# Fitting a helical minibinder to a DUF1330 domain

The chemical problem at this site is that greasy and polar groups sit side by side. Valines and leucines from the target's strands and a neighbouring helix lie among charged side chains, glutamines and backbone groups, and a binder has to cover the former without leaving the latter buried and unpaired.

The target is a DUF1330 domain-containing protein from a Gammaproteobacteria bacterium: MSAYIICDVQVKDRDYLQQYLDLSVHTLKPYGGQFLAQAGDLEIIEGDWKPGVLVIAEFPSMGKARAWYESVEYSKALKVKPLALSRNMILVDGVHRHQPP

The starting design is a 92-residue helical minibinder: NKAEIDLLMQRLSFLFSFLQYLFKENPEDDDLLKEFNKLYRKFKKILREEEEEEEDEEEEDEFIEELREILREIKKIARKLRRRIRKRQRKQ

The predicted pose of the binder on its target:
């Protein structure tokens, strides 16, 4: 079962963004995290949502994603984040897949 | 229009920072880094010229097309770099 971190990011400063990336990207893997989208091309199909840069990460579970977000390693990135970017960020549980015997 | 410019600027800002991160982590790719740095200088020049001009529909359309060209080129650099990184990881 997977869980997803979904971020709509607005960049404030490119130099601080680089510092944030230096401190943050490597922190996901120990918690089983991997990126599914990082500023990929997006197409607005309908609605009023106008995202900036969309980032999606997958974790093995809600618990793993929370542990990552609360980790000491990621906390270092969180100190730089307000200078680098603003975002709306959610964690959503994945669909439970039934497999027949 | 202004909404398109804002979106392009957000994506370009993120991609330039992200590729700088990747090049720092992958020092073997000096040739692509040179292409990246040329593109970054071109991007900064375009931004400087736009700051000094008043808004005009024709000039705004030209600016948008310049940003789109930069976006196409940085995506090519990103694809090449990601492919090289994957190749090196498979060999190890």

All structures and effects here come from comparing computer predictions of the complex, and none is measured. Each variant is judged against the parent sequence, meaning the best design at that point.

## Helix 1 against the target's strands and helix

With S13D, predicted binding improves over the starting design. The serine, on binder helix 1, rests against target V11 and R14. Aspartate keeps those contacts and adds a salt bridge to R14. Placing a negative charge beside an arginine that is already within reach is the likely source of the gain, and S13D is carried forward.

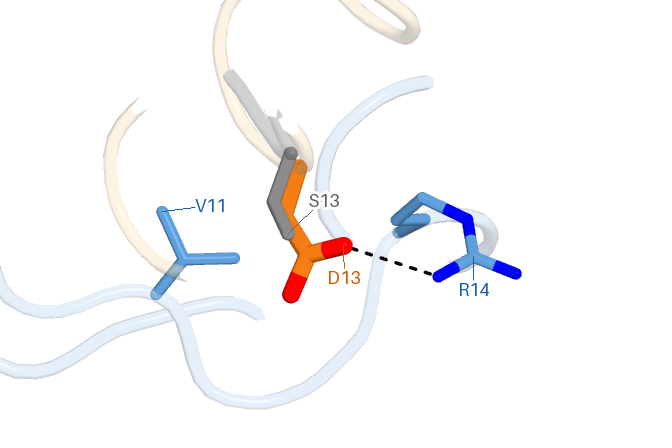
S13D beside target V11 and R14, with the old side chain in gray, the new one in orange and target residues in blue. Only one of the repeated predictions is pictured each time, with dashes for its possible hydrogen bonds; the text follows the consensus of the predictions, so the two can differ.

The next variant alters the binder by Q10L, and its modelled grip loosens sharply. Binder Q10, on helix 1, touches target Q10 and V11 and hydrogen bonds to the V11 backbone. Leucine still touches V11, but its side chain cannot make that bond. Binder F14 also loses target V11, and binder Y40 loses target R14, which suggests that the glutamine helps seat the surrounding interface.

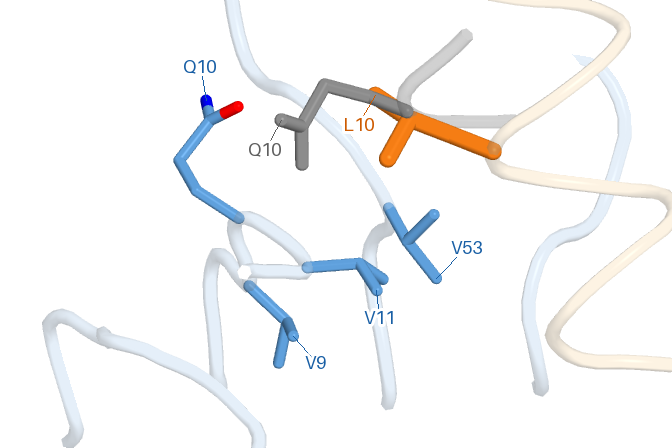
Q10L with target V9, Q10, V11 and V53.

Q89E leaves predicted binding about where it is. This position, near the end of binder helix 3, has no lasting contact with the target as either glutamine or glutamate, so the new charge has no evident partner. The change is not kept.

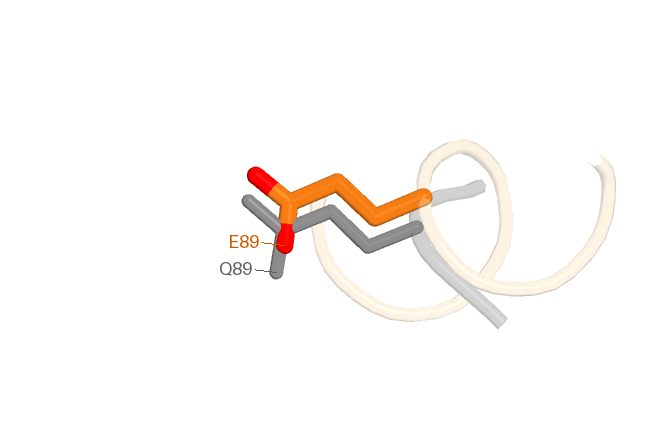
Q89E, with no target residue close enough to draw.

With F14N, predicted binding weakens greatly. Binder F14 reaches from helix 1 into a hydrophobic patch made of target V11, L17, A39, V53 and V55. The small, polar asparagine holds on to only V11 and V53, although it hydrogen bonds to the V11 backbone. The binder shifts, picking up some contacts while its Q10 loses the bond to that backbone and its R11 loses a salt bridge to target D41. The new hydrogen bonds apparently cannot repay the loss of buried nonpolar surface.

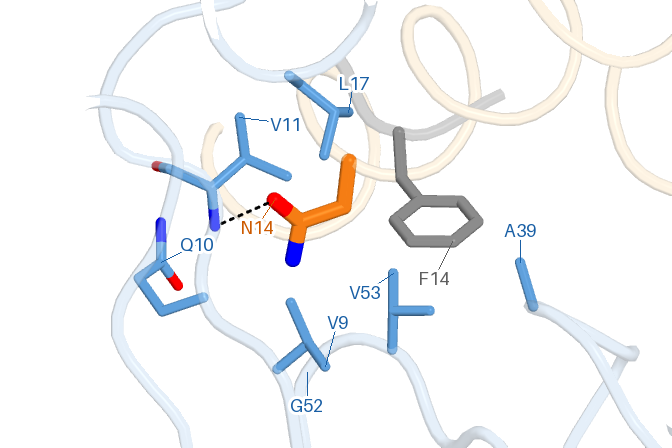
F14N with target V9, Q10, V11, L17, A39, G52 and V53.

For F14W, computed affinity rises above that of the parent sequence. Tryptophan keeps target L17, A39, V53 and V55, trades V11 for V9 and L21, and hydrogen bonds to target Q38. An indole offers a broad nonpolar face plus an NH donor, which plausibly suits a greasy patch with a polar edge.

The neighbours adjust too. Binder R11 gains a hydrogen bond to the target A39 backbone, binder S17 exchanges a bond to the target R14 backbone for one to Q18, and binder D13 and F18 give up some packing. F14W joins S13D in the parent sequence.

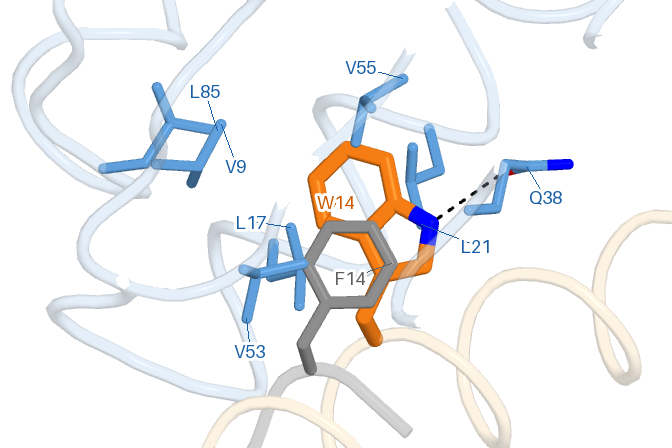
F14W with target V9, L17, L21, Q38, V53, V55 and L85.

## The hydrophobic patch and its polar border

After K24A, expected affinity is essentially unchanged. Binder K24, toward the end of helix 1, forms a salt bridge with target D22, whereas alanine makes no stable contact. Ion pairs at the edge of an interface often earn little because water solvates both partners well, and that may apply here. The parent sequence keeps K24.

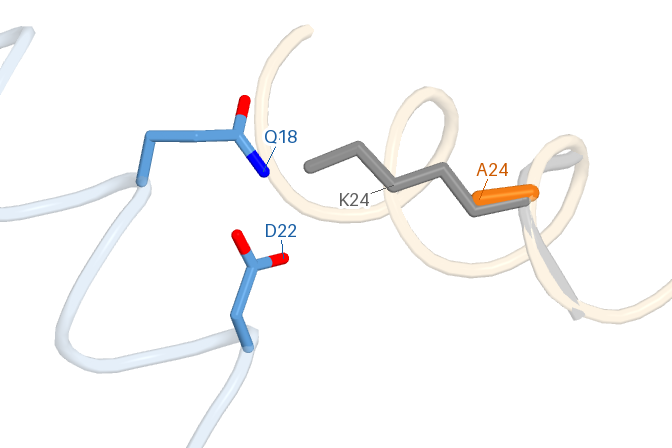
K24A with target Q18 and D22.

Q10L, now in the W14 background, lowers predicted binding relative to the parent sequence. Leucine touches target Q10, V11 and G52, but the glutamine's hydrogen bonds to target Q10 and the V11 backbone are gone. The penalty is milder than before, yet in both backgrounds nonpolar contact seems a poor substitute for the amide.

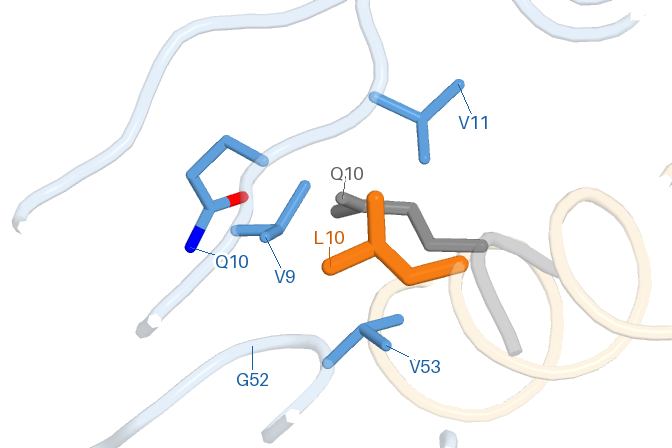
Q10L in the W14 background, with target V9, Q10, V11, G52 and V53.

Changing the binder by R11F loosens its predicted hold. From helix 1, the arginine lies along a target loop, hydrogen bonding to the backbone of A39 and G40 and pairing with D41. Phenylalanine retains only a contact with A39. Backbone carbonyls and a carboxylate call for hydrogen bond donors, and the ring's lack of them probably explains the loss.

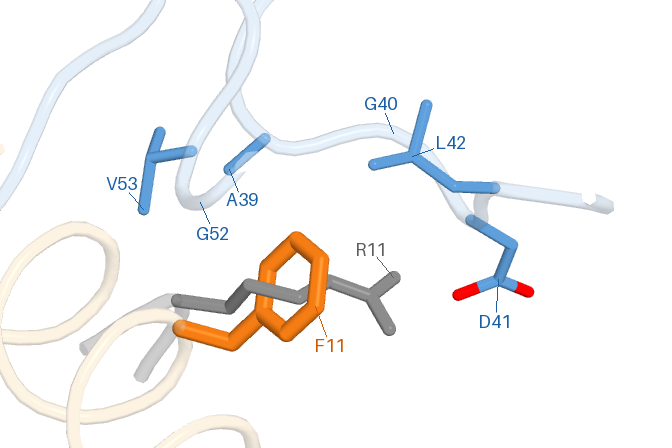
R11F with target A39, G40, D41, L42, G52 and V53.

What W14Y does to modelled binding is weaken it. Tyrosine preserves the hydrogen bond to target Q38 and much of the packing, but it touches target V11 in place of V9 and L21. Binder L7 and R11 also lose contact with target G52 and A39, respectively, and new hydrogen bonds to target R14 do not compensate. The Q38 bond alone therefore seems insufficient to explain tryptophan's advantage.

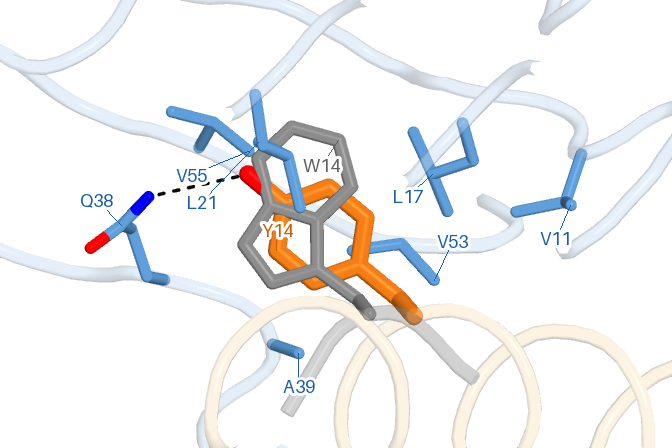
W14Y with target V11, L17, L21, Q38, A39, V53 and V55.

With M9I, predicted binding improves. Methionine and isoleucine at this helix 1 position both merely graze target R14, so the contacts do not explain the gain. M9I is carried forward alongside S13D and F14W.

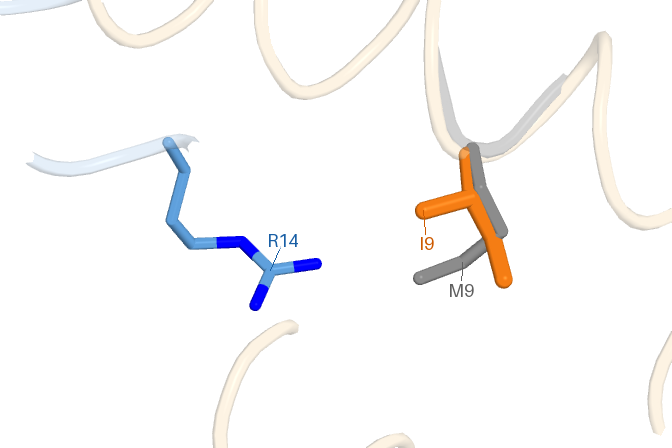
M9I with target R14.

W14Y, repeated with I9 in place, makes the binder less sticky in the prediction. This time tyrosine keeps target L21 along with L17, A39, V53, V55 and the Q38 hydrogen bond. It still misses target V9, and binder R11 again loses its packing against target A39. Both tyrosine variants suggest that the smaller ring fills the patch less completely than indole.

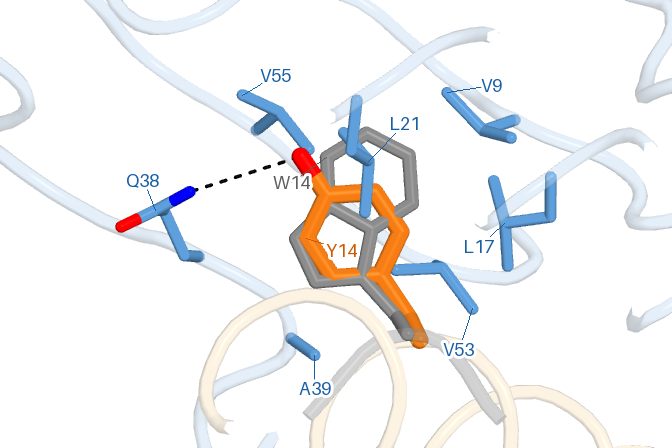
W14Y in the I9 background, with target V9, L17, L21, Q38, A39, V53 and V55.

## Helices 2 and 3

For L33Y, computed affinity stays near that of the parent sequence. Neither side chain at this position on binder helix 2 settles against the target, so the aromatic ring adds nothing visible to the interface. L33 stays.

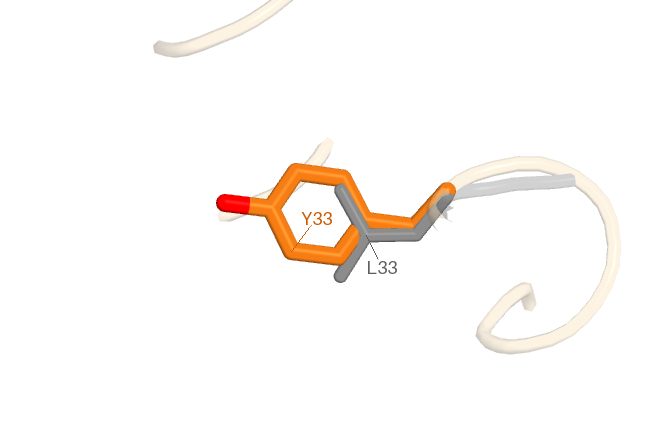
L33Y, with no target residue near enough to show.

Predicted binding holds steady after F43L. The phenylalanine, also on binder helix 2, only brushes target R14, and leucine has no persistent contact. So marginal a touch appears dispensable, and the parent sequence is unchanged.

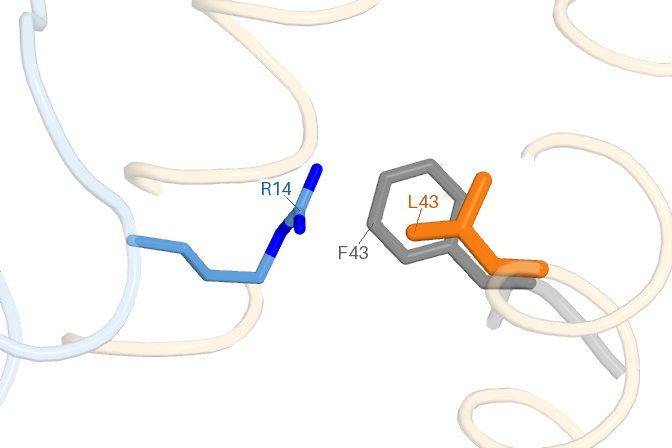
F43L with target R14.

The charge reversal K75E leaves the modelled grip much as it is. Binder K75 reaches from helix 3 to form a salt bridge with target D41, and glutamate loses it. Binder R11 also pairs with D41, which may make the lysine redundant. The change is not adopted.

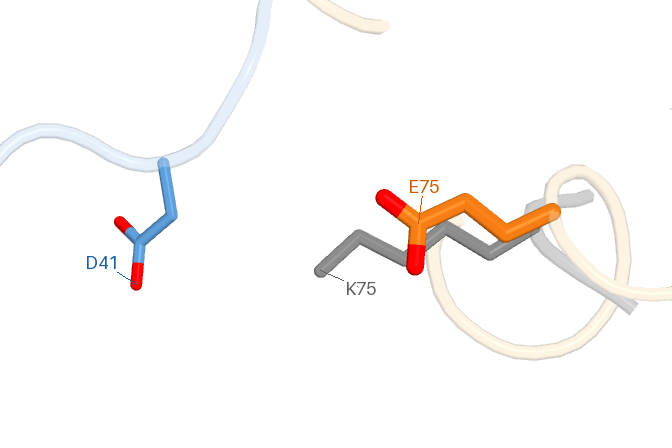
K75E with target D41.

## The helix 1 face and the binder's periphery

The predicted effect of Q10N is to weaken binding. Asparagine still hydrogen bonds to the target V11 backbone, adds a bond to the V9 backbone and touches target V53, while binder D13 gains contact with V11. On contacts alone, the loss is unexplained. One possibility, consistent with the leucine variants, is that this position needs an amide held at glutamine's length, and that a shorter side chain makes its bonds with poorer geometry.

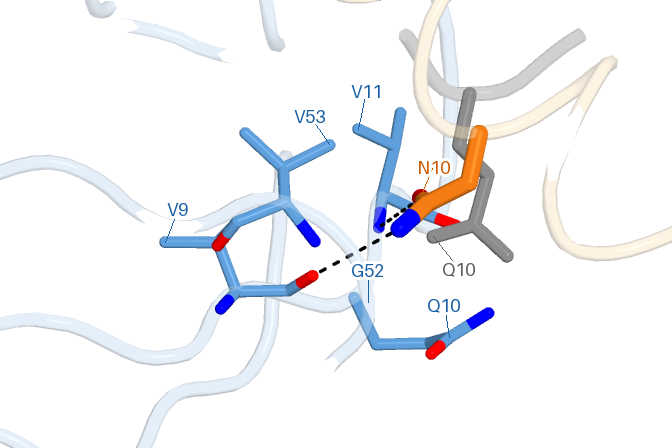
Q10N with target V9, Q10, V11, G52 and V53.

With K91R, expected binding stays level. The change preserves a positive charge at the tip of binder helix 3, where neither residue engages the target consistently. It is not carried forward.

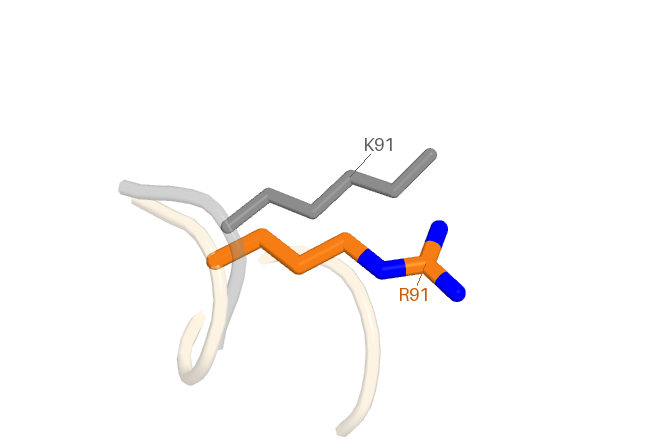
K91R, with no target residue within drawing distance.

W14I makes the modelled binder far less sticky. Isoleucine touches target V9, V11, A39 and V53 but loses L17 and L21 on the target's helix, as well as V55 and the Q38 hydrogen bond. Binder Y21 also comes away from target D22. Hydrophobicity alone appears insufficient, probably because a short, branched side chain cannot span the patch from strands to helix.

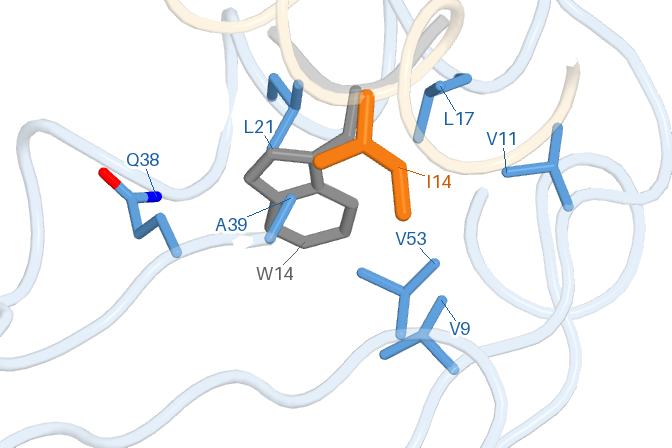
W14I with target V9, V11, L17, L21, Q38, A39 and V53.

K24H roughly retains the parent sequence's computed affinity. Histidine gives up the salt bridge to target D22 and finds no steady replacement. This agrees with the alanine variant and supports the inference that the pair contributes little. The lysine remains.

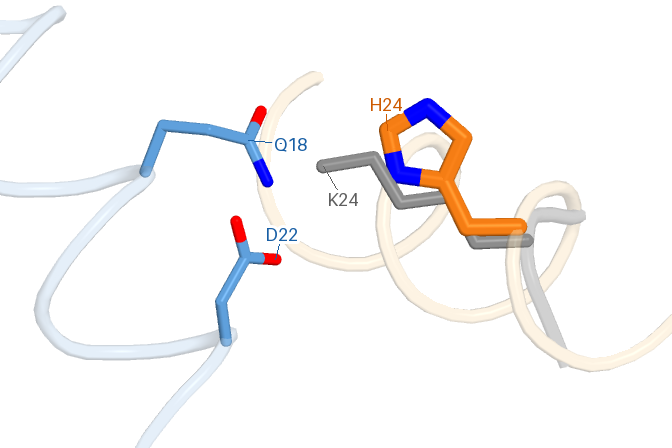
K24H with target Q18 and D22.

Under S17T, predicted binding deteriorates. Binder S17, on helix 1, sits against target L17 and Q18 and has a backbone hydrogen bond with Q18. Threonine adds contact with target L21, as does binder F18, but the hydrogen bond disappears. The extra methyl group may disturb the close approach of the two helices, and the serine stays.

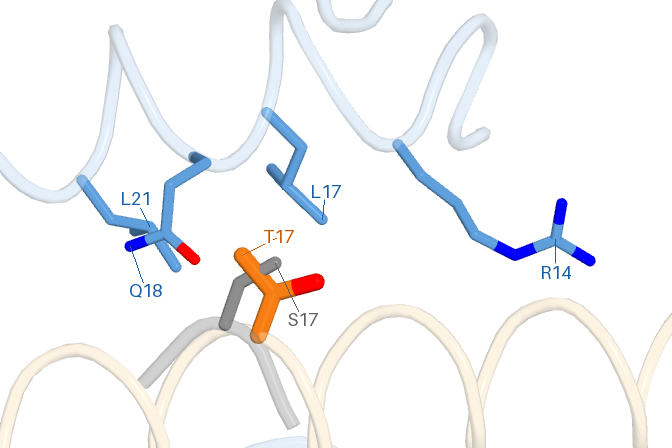
S17T with target R14, L17, Q18 and L21.

## The whole interface

The best design overall carries M9I/S13D/F14W. It is predicted to bind far better than the starting design, and its interface is modelled with confidence.

Its sequence is: NKAEIDLLIQRLDWLFSFLQYLFKENPEDDDLLKEFNKLYRKFKKILREEEEEEEDEEEEDEFIEELREILREIKKIARKLRRRIRKRQRKQ

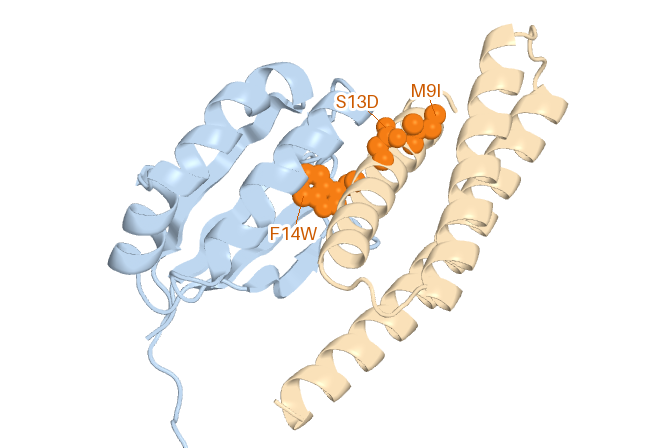
The final complex, with the target in pale blue, the binder in pale orange and the side chains changed by M9I/S13D/F14W as orange spheres.

The predictions favor a binder that works mainly through helix 1, with tryptophan at position 14 spanning the target's hydrophobic patch and hydrogen bonding to Q38. Around it they favor polar side chains matched to their partners: glutamine at binder position 10 for the target V11 backbone, arginine at 11 for the target loop from A39 to D41, and aspartate at 13 for target R14. Serine is preferred to threonine at binder position 17, and isoleucine to methionine at 9, the latter for no reason evident in the contacts.

The changes to avoid, on these predictions, are a smaller side chain at binder position 14 (especially a nonaromatic one), hydrophobic replacements at 10 or 11, a shorter amide at 10 and added branching at 17. The salt bridges from binder K24 and K75 each appear optional, and the changes tried at binder positions 33, 43, 89 and 91 make little predicted difference.